# Minibinder design review: Phage-Barnase-EndoU-ColicinE5/D-RelE like nuclease 3

The target is the Phage-Barnase-EndoU-ColicinE5/D-RelE like nuclease 3 domain-containing protein from the Parcubacteria group.

Target sequence: MLQYVYYHAYIRGTPKRGPIVITHGQLCKVKPSLLKELNKQINFVDRWVYLSTKALKHIHDRHIFDKNSPDDFKIILDSLTQIIKYPDEVRKNHKSKRGDFLFIKKINNYTYYVSLEVINASNLDVVSASVTGTKYIEKLLLLWSWDPANPPS

Starting binder: LSEEQRREIRRGRRVAIRDALAELRGRGYDVSEADLNVSVHVDEREGTFAYEIRVPNPREAPPGQAALQ

In silico complex, binder last:
Amino acid sequence: MLQYVYYHAYIRGTPKRGPIVITHGQLCKVKPSLLKELNKQINFVDRWVYLSTKALKHIHDRHIFDKNSPDDFKIILDSLTQIIKYPDEVRKNHKSKRGDFLFIKKINNYTYYVSLEVINASNLDVVSASVTGTKYIEKLLLLWSWDPANPPS
Amino acid sequence: LSEEQRREIRRGRRVAIRDALAELRGRGYDVSEADLNVSVHVDEREGTFAYEIRVPNPREAPPGQAALQ
């Protein structure tokens, strides 16, 4: 909620001159069971996922200006914490220059991801979020799944 | 505030300041920690902290600062 308020102020009212405002704050916690699996990859000190105005602006610009998909942006904003807290799958993001993990959830017949990056060896930060095709996702290493019939390798 | 919460705020504040400085310098601003006005916002309902970092009078770095030019 607080990040959403600062997103609106940042996007709509960011002048070339005058005061600059940057927000970086706790969004939600990763579930303990999921954190246990992620700790096999890196040793986390806490479970907080952080969201910044920079990340929100990136997600907004990608969907509004690049994709012309404002409906997907709205779904992502409304679902961001649910995708992180209750993903269907988590995969290693080894095909991208930024982001360590993809948290993946199917919403309304479409597949969405949130890309998270490890910062300071102990915290997760939102890098990006988008709708995706399942063929791209299936190529990535599965680290965790809600469905026990589809175990990670 | 509990001792654990105070430690969490200190840690989060350091991270937010470092990231803000890196972002501002990447935009070409001449900025130090002393130029930042940092506010901590507590969402008591969610139990979360957010760090609002304001730069009231941002100053661009001099163009001749880099010896590469």

Binding was never measured; every structure and outcome here is a computational prediction.

## Trial 1: p.Glu8Gly/p.His41Leu

Binder Glu8, in the helix, hydrogen-bonds to target Gln26 and Trp48; His41, in the binder's first strand, has no lasting target contact. With glycine and leucine substituted, computed binding goes down. The variant cannot be placed reliably. Glycine may weaken the helix, but neither substitution is tested alone.

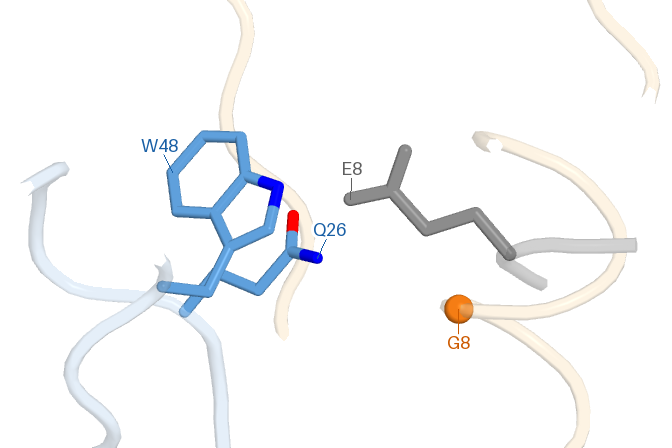
p.Glu8Gly beside target Gln26 and Trp48, with the old side chain gray, the new orange and target residues blue. Dashes in these pictures mark polar contacts in a single prediction; the discussion ignores those that don't recur across predictions.

## Trial 2: p.Ala20Leu/p.Arg27Gln/p.Tyr29Phe

Binder Ala20 rests against target Ile22, and binder Tyr29 against target Ile20, which binder Arg27 grazes. The substitutions send computed binding down. No dependable pose emerges, so contacts cannot explain the loss.

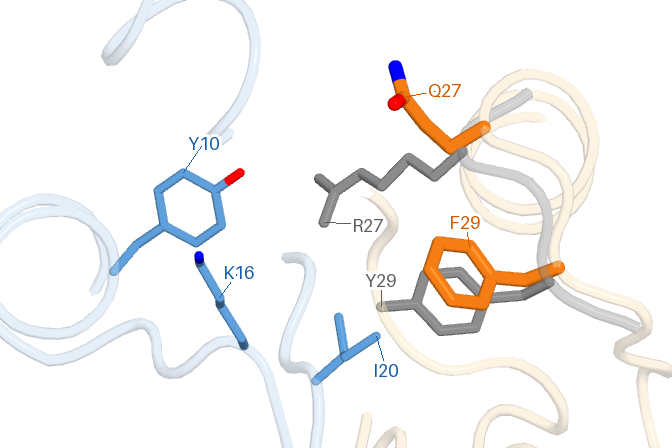
p.Arg27Gln/p.Tyr29Phe overlaid on the earlier pose, near target Tyr10, Lys16 and Ile20.

## Trial 3: p.Glu8His/p.Tyr29Trp

Histidine replaces binder Glu8, the partner of target Gln26 and Trp48, and tryptophan replaces binder Tyr29 on target Ile20. Computed binding goes down. The pose is uncertain, leaving the cause open.

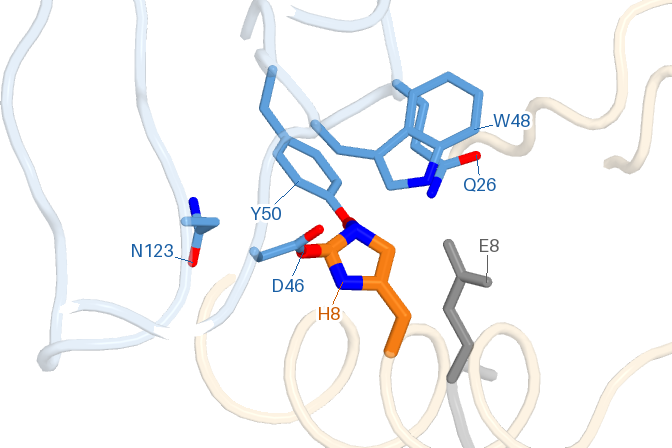
p.Glu8His near target Gln26, Asp46 and Trp48.

## Trial 4: p.Val15Ile/p.Ala50Pro/p.Tyr51His

Binder Val15 and Ala50 brush target His24, whose backbone pairs with Tyr51 in the binder's second strand. Computed binding drops, and the starting design remains the running best. There is no trustworthy pose; proline, which lacks a backbone NH, plausibly distorts the pairing strand.

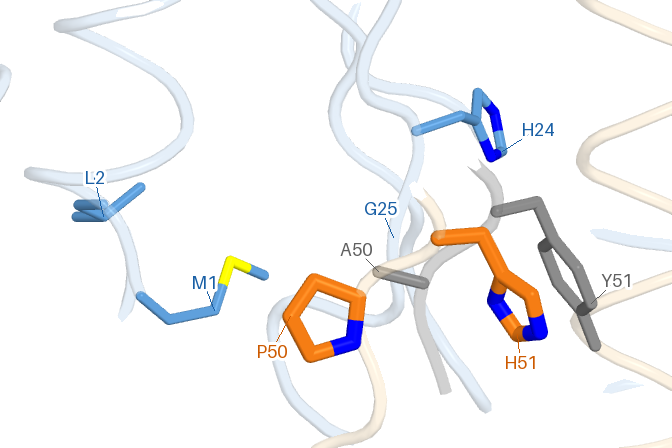
p.Ala50Pro/p.Tyr51His near target His24 and Gly25.

## Trial 5: p.Asp19Lys/p.Phe49Val

Asp19, in the binder's helix, lies near the similarly charged target Asp125. Binder Phe49 meets target Gln26 through backbone bonds and packing. Computed binding goes up sharply, making this the running best.

Binder Lys19 forms a salt bridge with target Asp125 and leans on target His24, while binder Val49 keeps the backbone pairing. Relief of charge repulsion is the likely reason, though this trial cannot separate the substitutions.

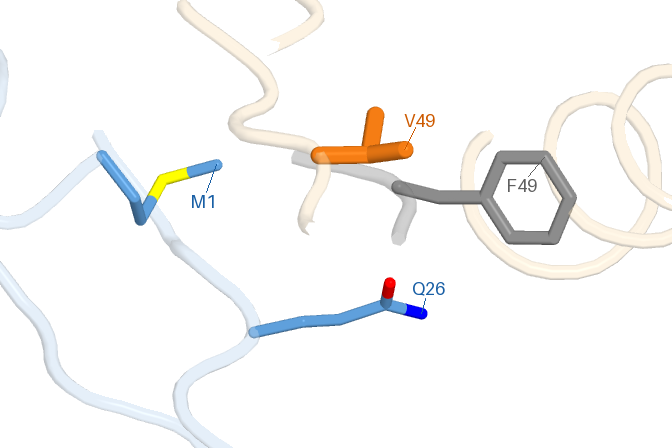
p.Phe49Val beside target Met1 and Gln26.

## Trial 6: p.Glu8Ile/p.Asp43Ser

Binder Glu8 now lies against target Trp48 and hydrogen-bonds to it; binder Asp43 skims target Met1. Computed binding holds steady, and neither substitution is kept. Isoleucine still touches Trp48 and serine settles against Met1, suggesting that the hydrogen bond is dispensable.

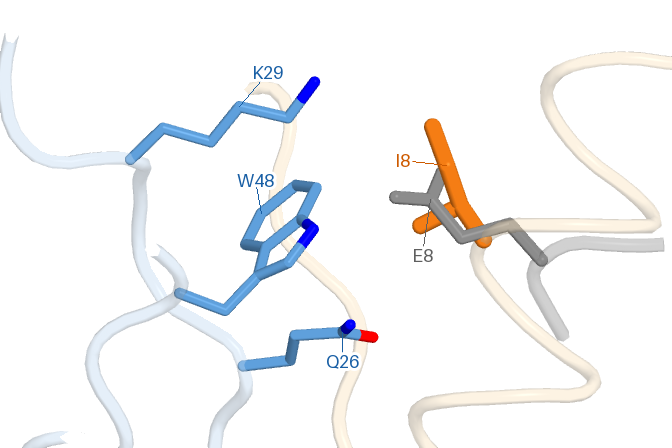
p.Glu8Ile near target Gln26, Lys29 and Trp48.

## Trial 7: p.Glu8Ser/p.Ala50Phe/p.Arg54Glu

Binder Glu8 contacts target Trp48, binder Ala50 target Met1 and Tyr4, and binder Arg54 target Val21. Computed binding hardly moves, so the running best stands. Serine bonds to target Gln26, phenylalanine meets target Leu2, Thr23 and Gly25, and glutamate touches target Pro19 and Val21. The new contacts may simply offset those lost.

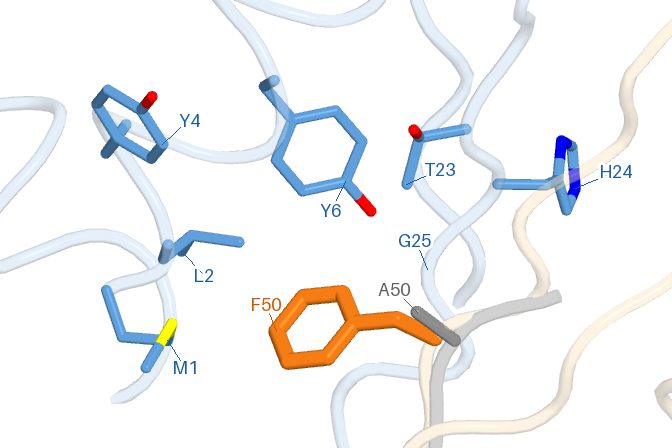
p.Ala50Phe among target Met1, Leu2, Tyr4, Thr23 and Gly25.

## Trial 8: p.Arg27Tyr/p.Glu52Leu

Binder Arg27 grazes target Ile20 and Ile22; binder Glu52 hydrogen-bonds to target Tyr4 and touches target Val21. This pair takes computed binding down. Tyrosine just reaches target Lys54, while leucine contacts target His8 and Val21. Losing the bond to Tyr4 may contribute, as may losing the arginine.

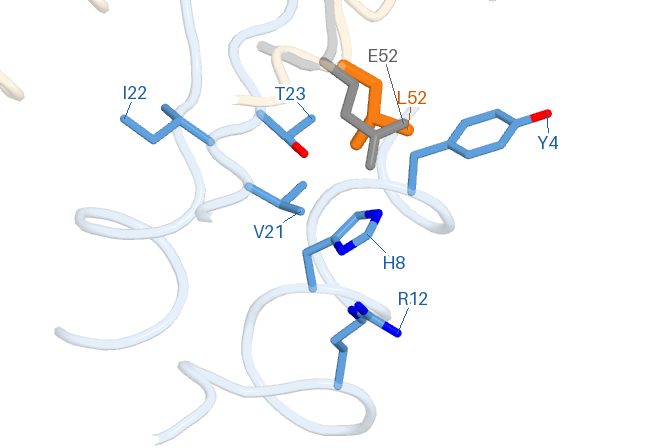
p.Glu52Leu near target Tyr4, His8 and Val21.

## Trial 9: p.Asp43Arg/p.Glu46Gln

Binder Asp43 and Glu46 lightly touch the target's N-terminus. Computed binding stays level, and both substitutions are set aside. Arginine lies against target Met1 and glutamine has no persistent contact, consistent with a tolerant interface edge.

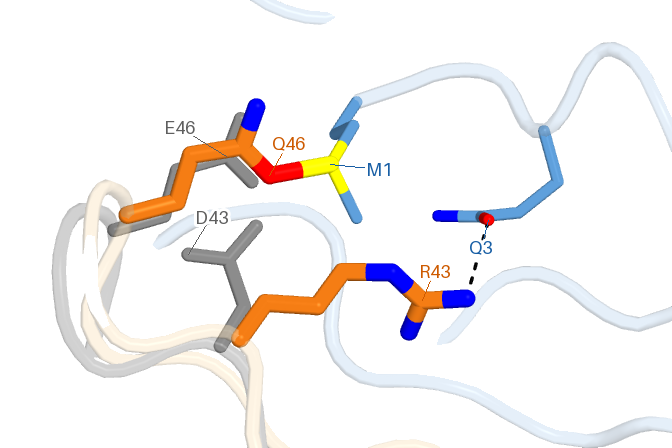
p.Asp43Arg/p.Glu46Gln near target Met1 and Gln3, with the old binder overlaid on the new pose.

## Trial 10: p.Lys19Gln/p.Val49Phe

Binder Lys19 bridges to target Asp125, and binder Val49 pairs with target Gln26. Computed binding is about the same, leaving the running best in place. Glutamine loses the salt bridge, while phenylalanine regains its packing against Gln26.

This variant differs from the start only at binder position 19, so replacing that aspartate suffices for a large predicted gain, even without a salt bridge.

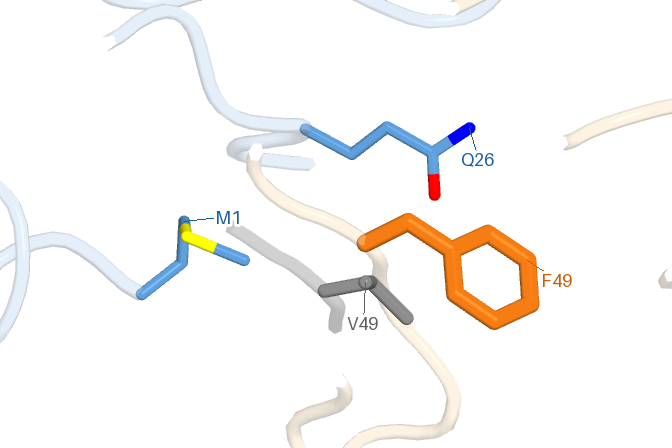
p.Val49Phe beside target Met1 and Gln26.

## Trial 11: p.Ala50Ile/p.Tyr51His/p.Pro56Glu

Binder Ala50 sits against target Met1 and Tyr4, binder Tyr51 pairs with target His24, and binder Pro56 brushes target Gly18 and Pro19. Computed binding goes up, and all three substitutions carry forward.

Isoleucine additionally reaches target Val5, histidine adds a hydrogen bond to target Gln26, and glutamate remains peripheral. Binder Thr48 also gains a bond to the backbone of target Leu27. Fuller hydrophobic packing and the added bonds could both help.

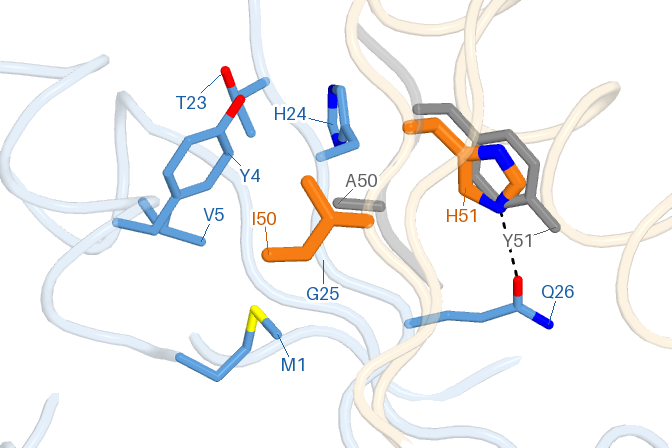
p.Ala50Ile/p.Tyr51His near target Tyr4, Val5, His24 and Gln26.

## Trial 12: p.Arg11Leu/p.Ile50Leu/p.Glu56Gln

Binder Arg11 forms a salt bridge with target Asp46, binder Ile50 covers target Met1, Tyr4 and Val5, and binder Glu56 skims target Pro19. With computed binding essentially unchanged, nothing is kept. The bridge disappears, binder Leu50 covers the same patch, and glutamine rests on Pro19. The patch appears to accept either aliphatic side chain.

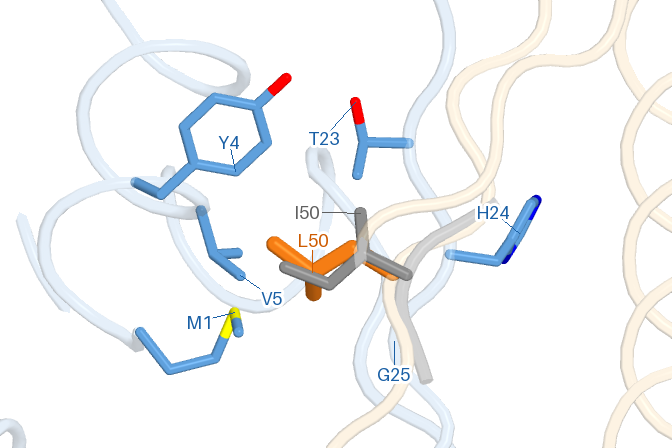
p.Ile50Leu against target Met1, Tyr4 and Val5.

## Trial 13: p.Glu46Asn/p.Val49Phe

Binder loop residue Glu46 grazes target Met1, Leu27 and Thr81; binder Val49 pairs with and touches target Gln26. Computed binding rises, giving a new running best.

Asparagine stays marginal, whereas phenylalanine spans target Gln26 and Trp48, and binder Glu8 regains its bond to Trp48. The aromatic contact, absent in trial 10, may explain the gain, although the asparagine could contribute.

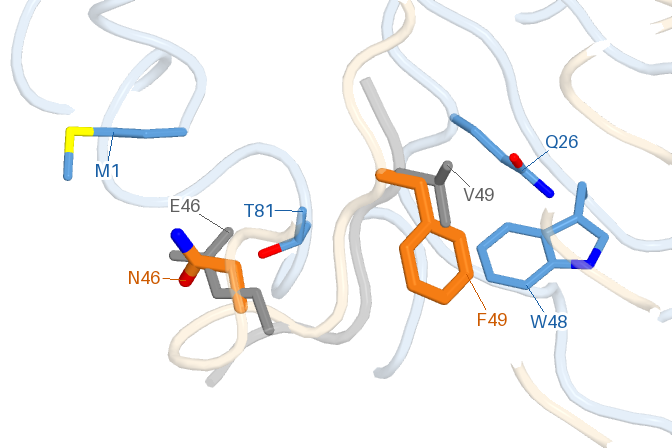
p.Glu46Asn/p.Val49Phe near target Gln26, Trp48 and Thr81.

## Trial 14: p.His51Ile/p.Ile53Phe

Binder His51 and Ile53 pair with target His24 and Ile22 respectively, and the histidine also bonds to target Gln26. Computed binding goes down steeply.

Backbone pairing survives and the new phenylalanine touches His24, but the histidine's bond is gone. Binder Thr48 loses its bond to target Leu27, and binder Phe49 leaves target Trp48. The missing polar group or added bulk may unsettle these neighbors.

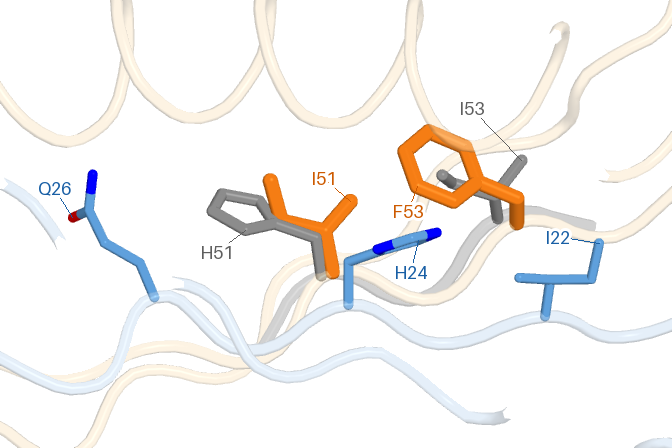
p.His51Ile/p.Ile53Phe along target Ile22, His24 and Gln26.

## Trial 15: p.Leu1Met/p.Tyr29Ile

Binder Leu1 has no stable target contact, and binder Tyr29 lies on target Ile20. Computed binding shows little change, so the running best stays. Methionine remains free and isoleucine keeps the Ile20 contact, suggesting that a ring is unnecessary.

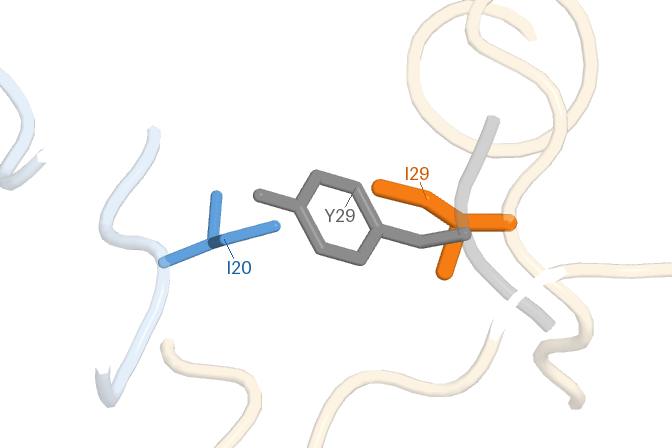
p.Tyr29Ile beside target Ile20.

## Trial 16: p.Asp43Arg/p.Ile50Gln

Binder Asp43 now bonds to the backbone of target Met1, while binder Ile50 covers target Met1, Tyr4 and Val5. A large fall in computed binding follows.

The pose changes, with arginine disengaged and glutamine against target Gln26 and Trp48. Placing a polar group on the hydrophobic patch is the likelier cause, since trial 9 tolerates the arginine, albeit before the aspartate has its bond.

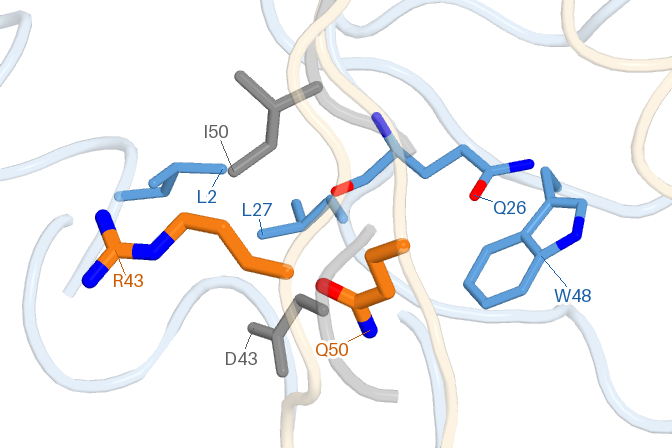
p.Asp43Arg/p.Ile50Gln near target Gln26 and Trp48, with the old binder overlaid on the new pose.

## Trial 17: p.Leu24Phe/p.Arg27Asn

Leu24, in the binder's helix, nestles against target Ile20 and Ile22, which binder Arg27 only brushes. Here computed binding goes down by a wide margin.

Phenylalanine retains both contacts and asparagine has none, while distant bonds to target Gln26 and Leu27 vanish. The larger ring may shift the binder, or asparagine may weaken the helix.

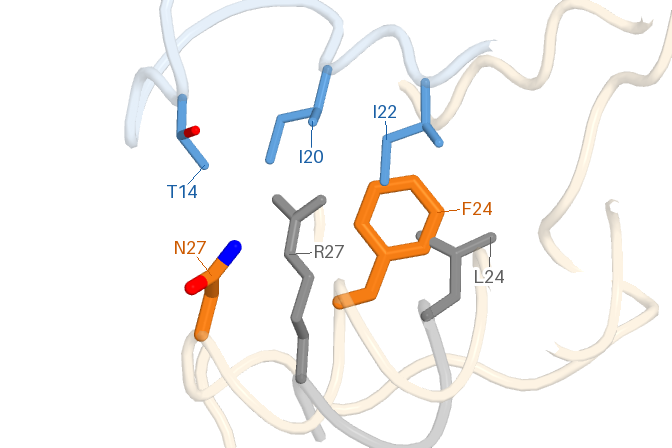
p.Leu24Phe/p.Arg27Asn near target Thr14, Ile20 and Ile22.

## Trial 18: p.Arg11Gln/p.Glu56Gln

Binder Arg11 now only skims target Asp46, Trp48 and Tyr50; binder Glu56 rests on target Pro19. Computed binding is roughly flat, and neither substitution is retained. Binder Gln11 bonds to Asp46 and binder Gln56 stays on Pro19, but binder Glu8 loses its bond to Trp48, perhaps an even trade.

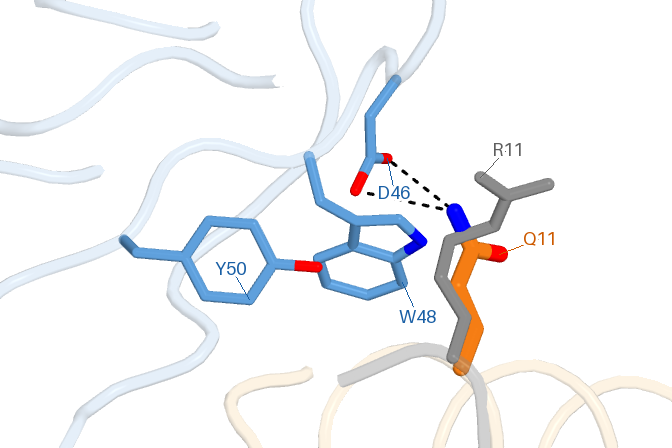
p.Arg11Gln near target Asp46, Trp48 and Tyr50.

## The design carrying p.Asp19Lys/p.Glu46Asn/p.Ala50Ile/p.Tyr51His/p.Pro56Glu

The overall best comes from trial 13, with a confidently predicted interface and computed binding far above the start. Binder position 49 is back to its original phenylalanine.

Final binder: LSEEQRREIRRGRRVAIRKALAELRGRGYDVSEADLNVSVHVDERNGTFIHEIRVENPREAPPGQAALQ

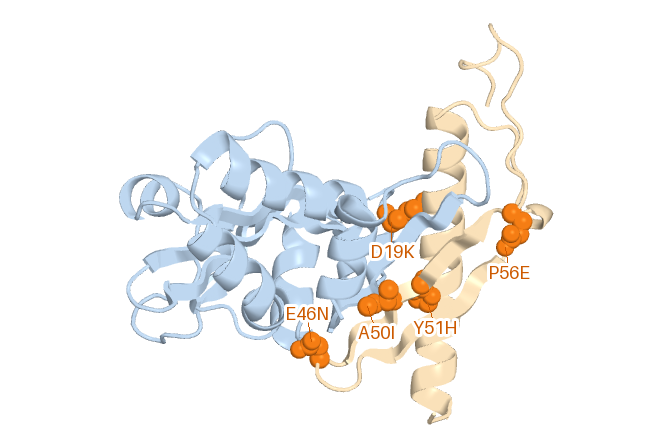
The whole complex, target pale blue and binder pale orange, with side chains that differ from the start as orange spheres.

## What the predictions favor

The predictions favor a binder strand whose residues 49, 51, 53 and 55 pair with the backbones of target Gln26, His24, Ile22 and Ile20. The clearest side-chain preference is at binder position 19: lysine or glutamine, rather than aspartate, near target Asp125.

Other preferences rest on combined substitutions. In the binder, position 50 suits isoleucine or leucine against target Met1, Tyr4 and Val5. Position 49 suits phenylalanine reaching target Trp48. Binder His51 and Glu52 supply hydrogen bonds to target Gln26 and Tyr4, while binder Leu24 and a tyrosine or isoleucine at 29 cover target Ile20. Binder positions 1, 11 and 56 look tolerant.

The predictions argue against proline or glutamine at binder position 50, and suggest caution with phenylalanine at 24 or 53 and with nonpolar replacements at 51 or 52. Every trial replacing binder Arg27 also lowers computed binding, though its faint contacts do not explain why, and it is never changed alone.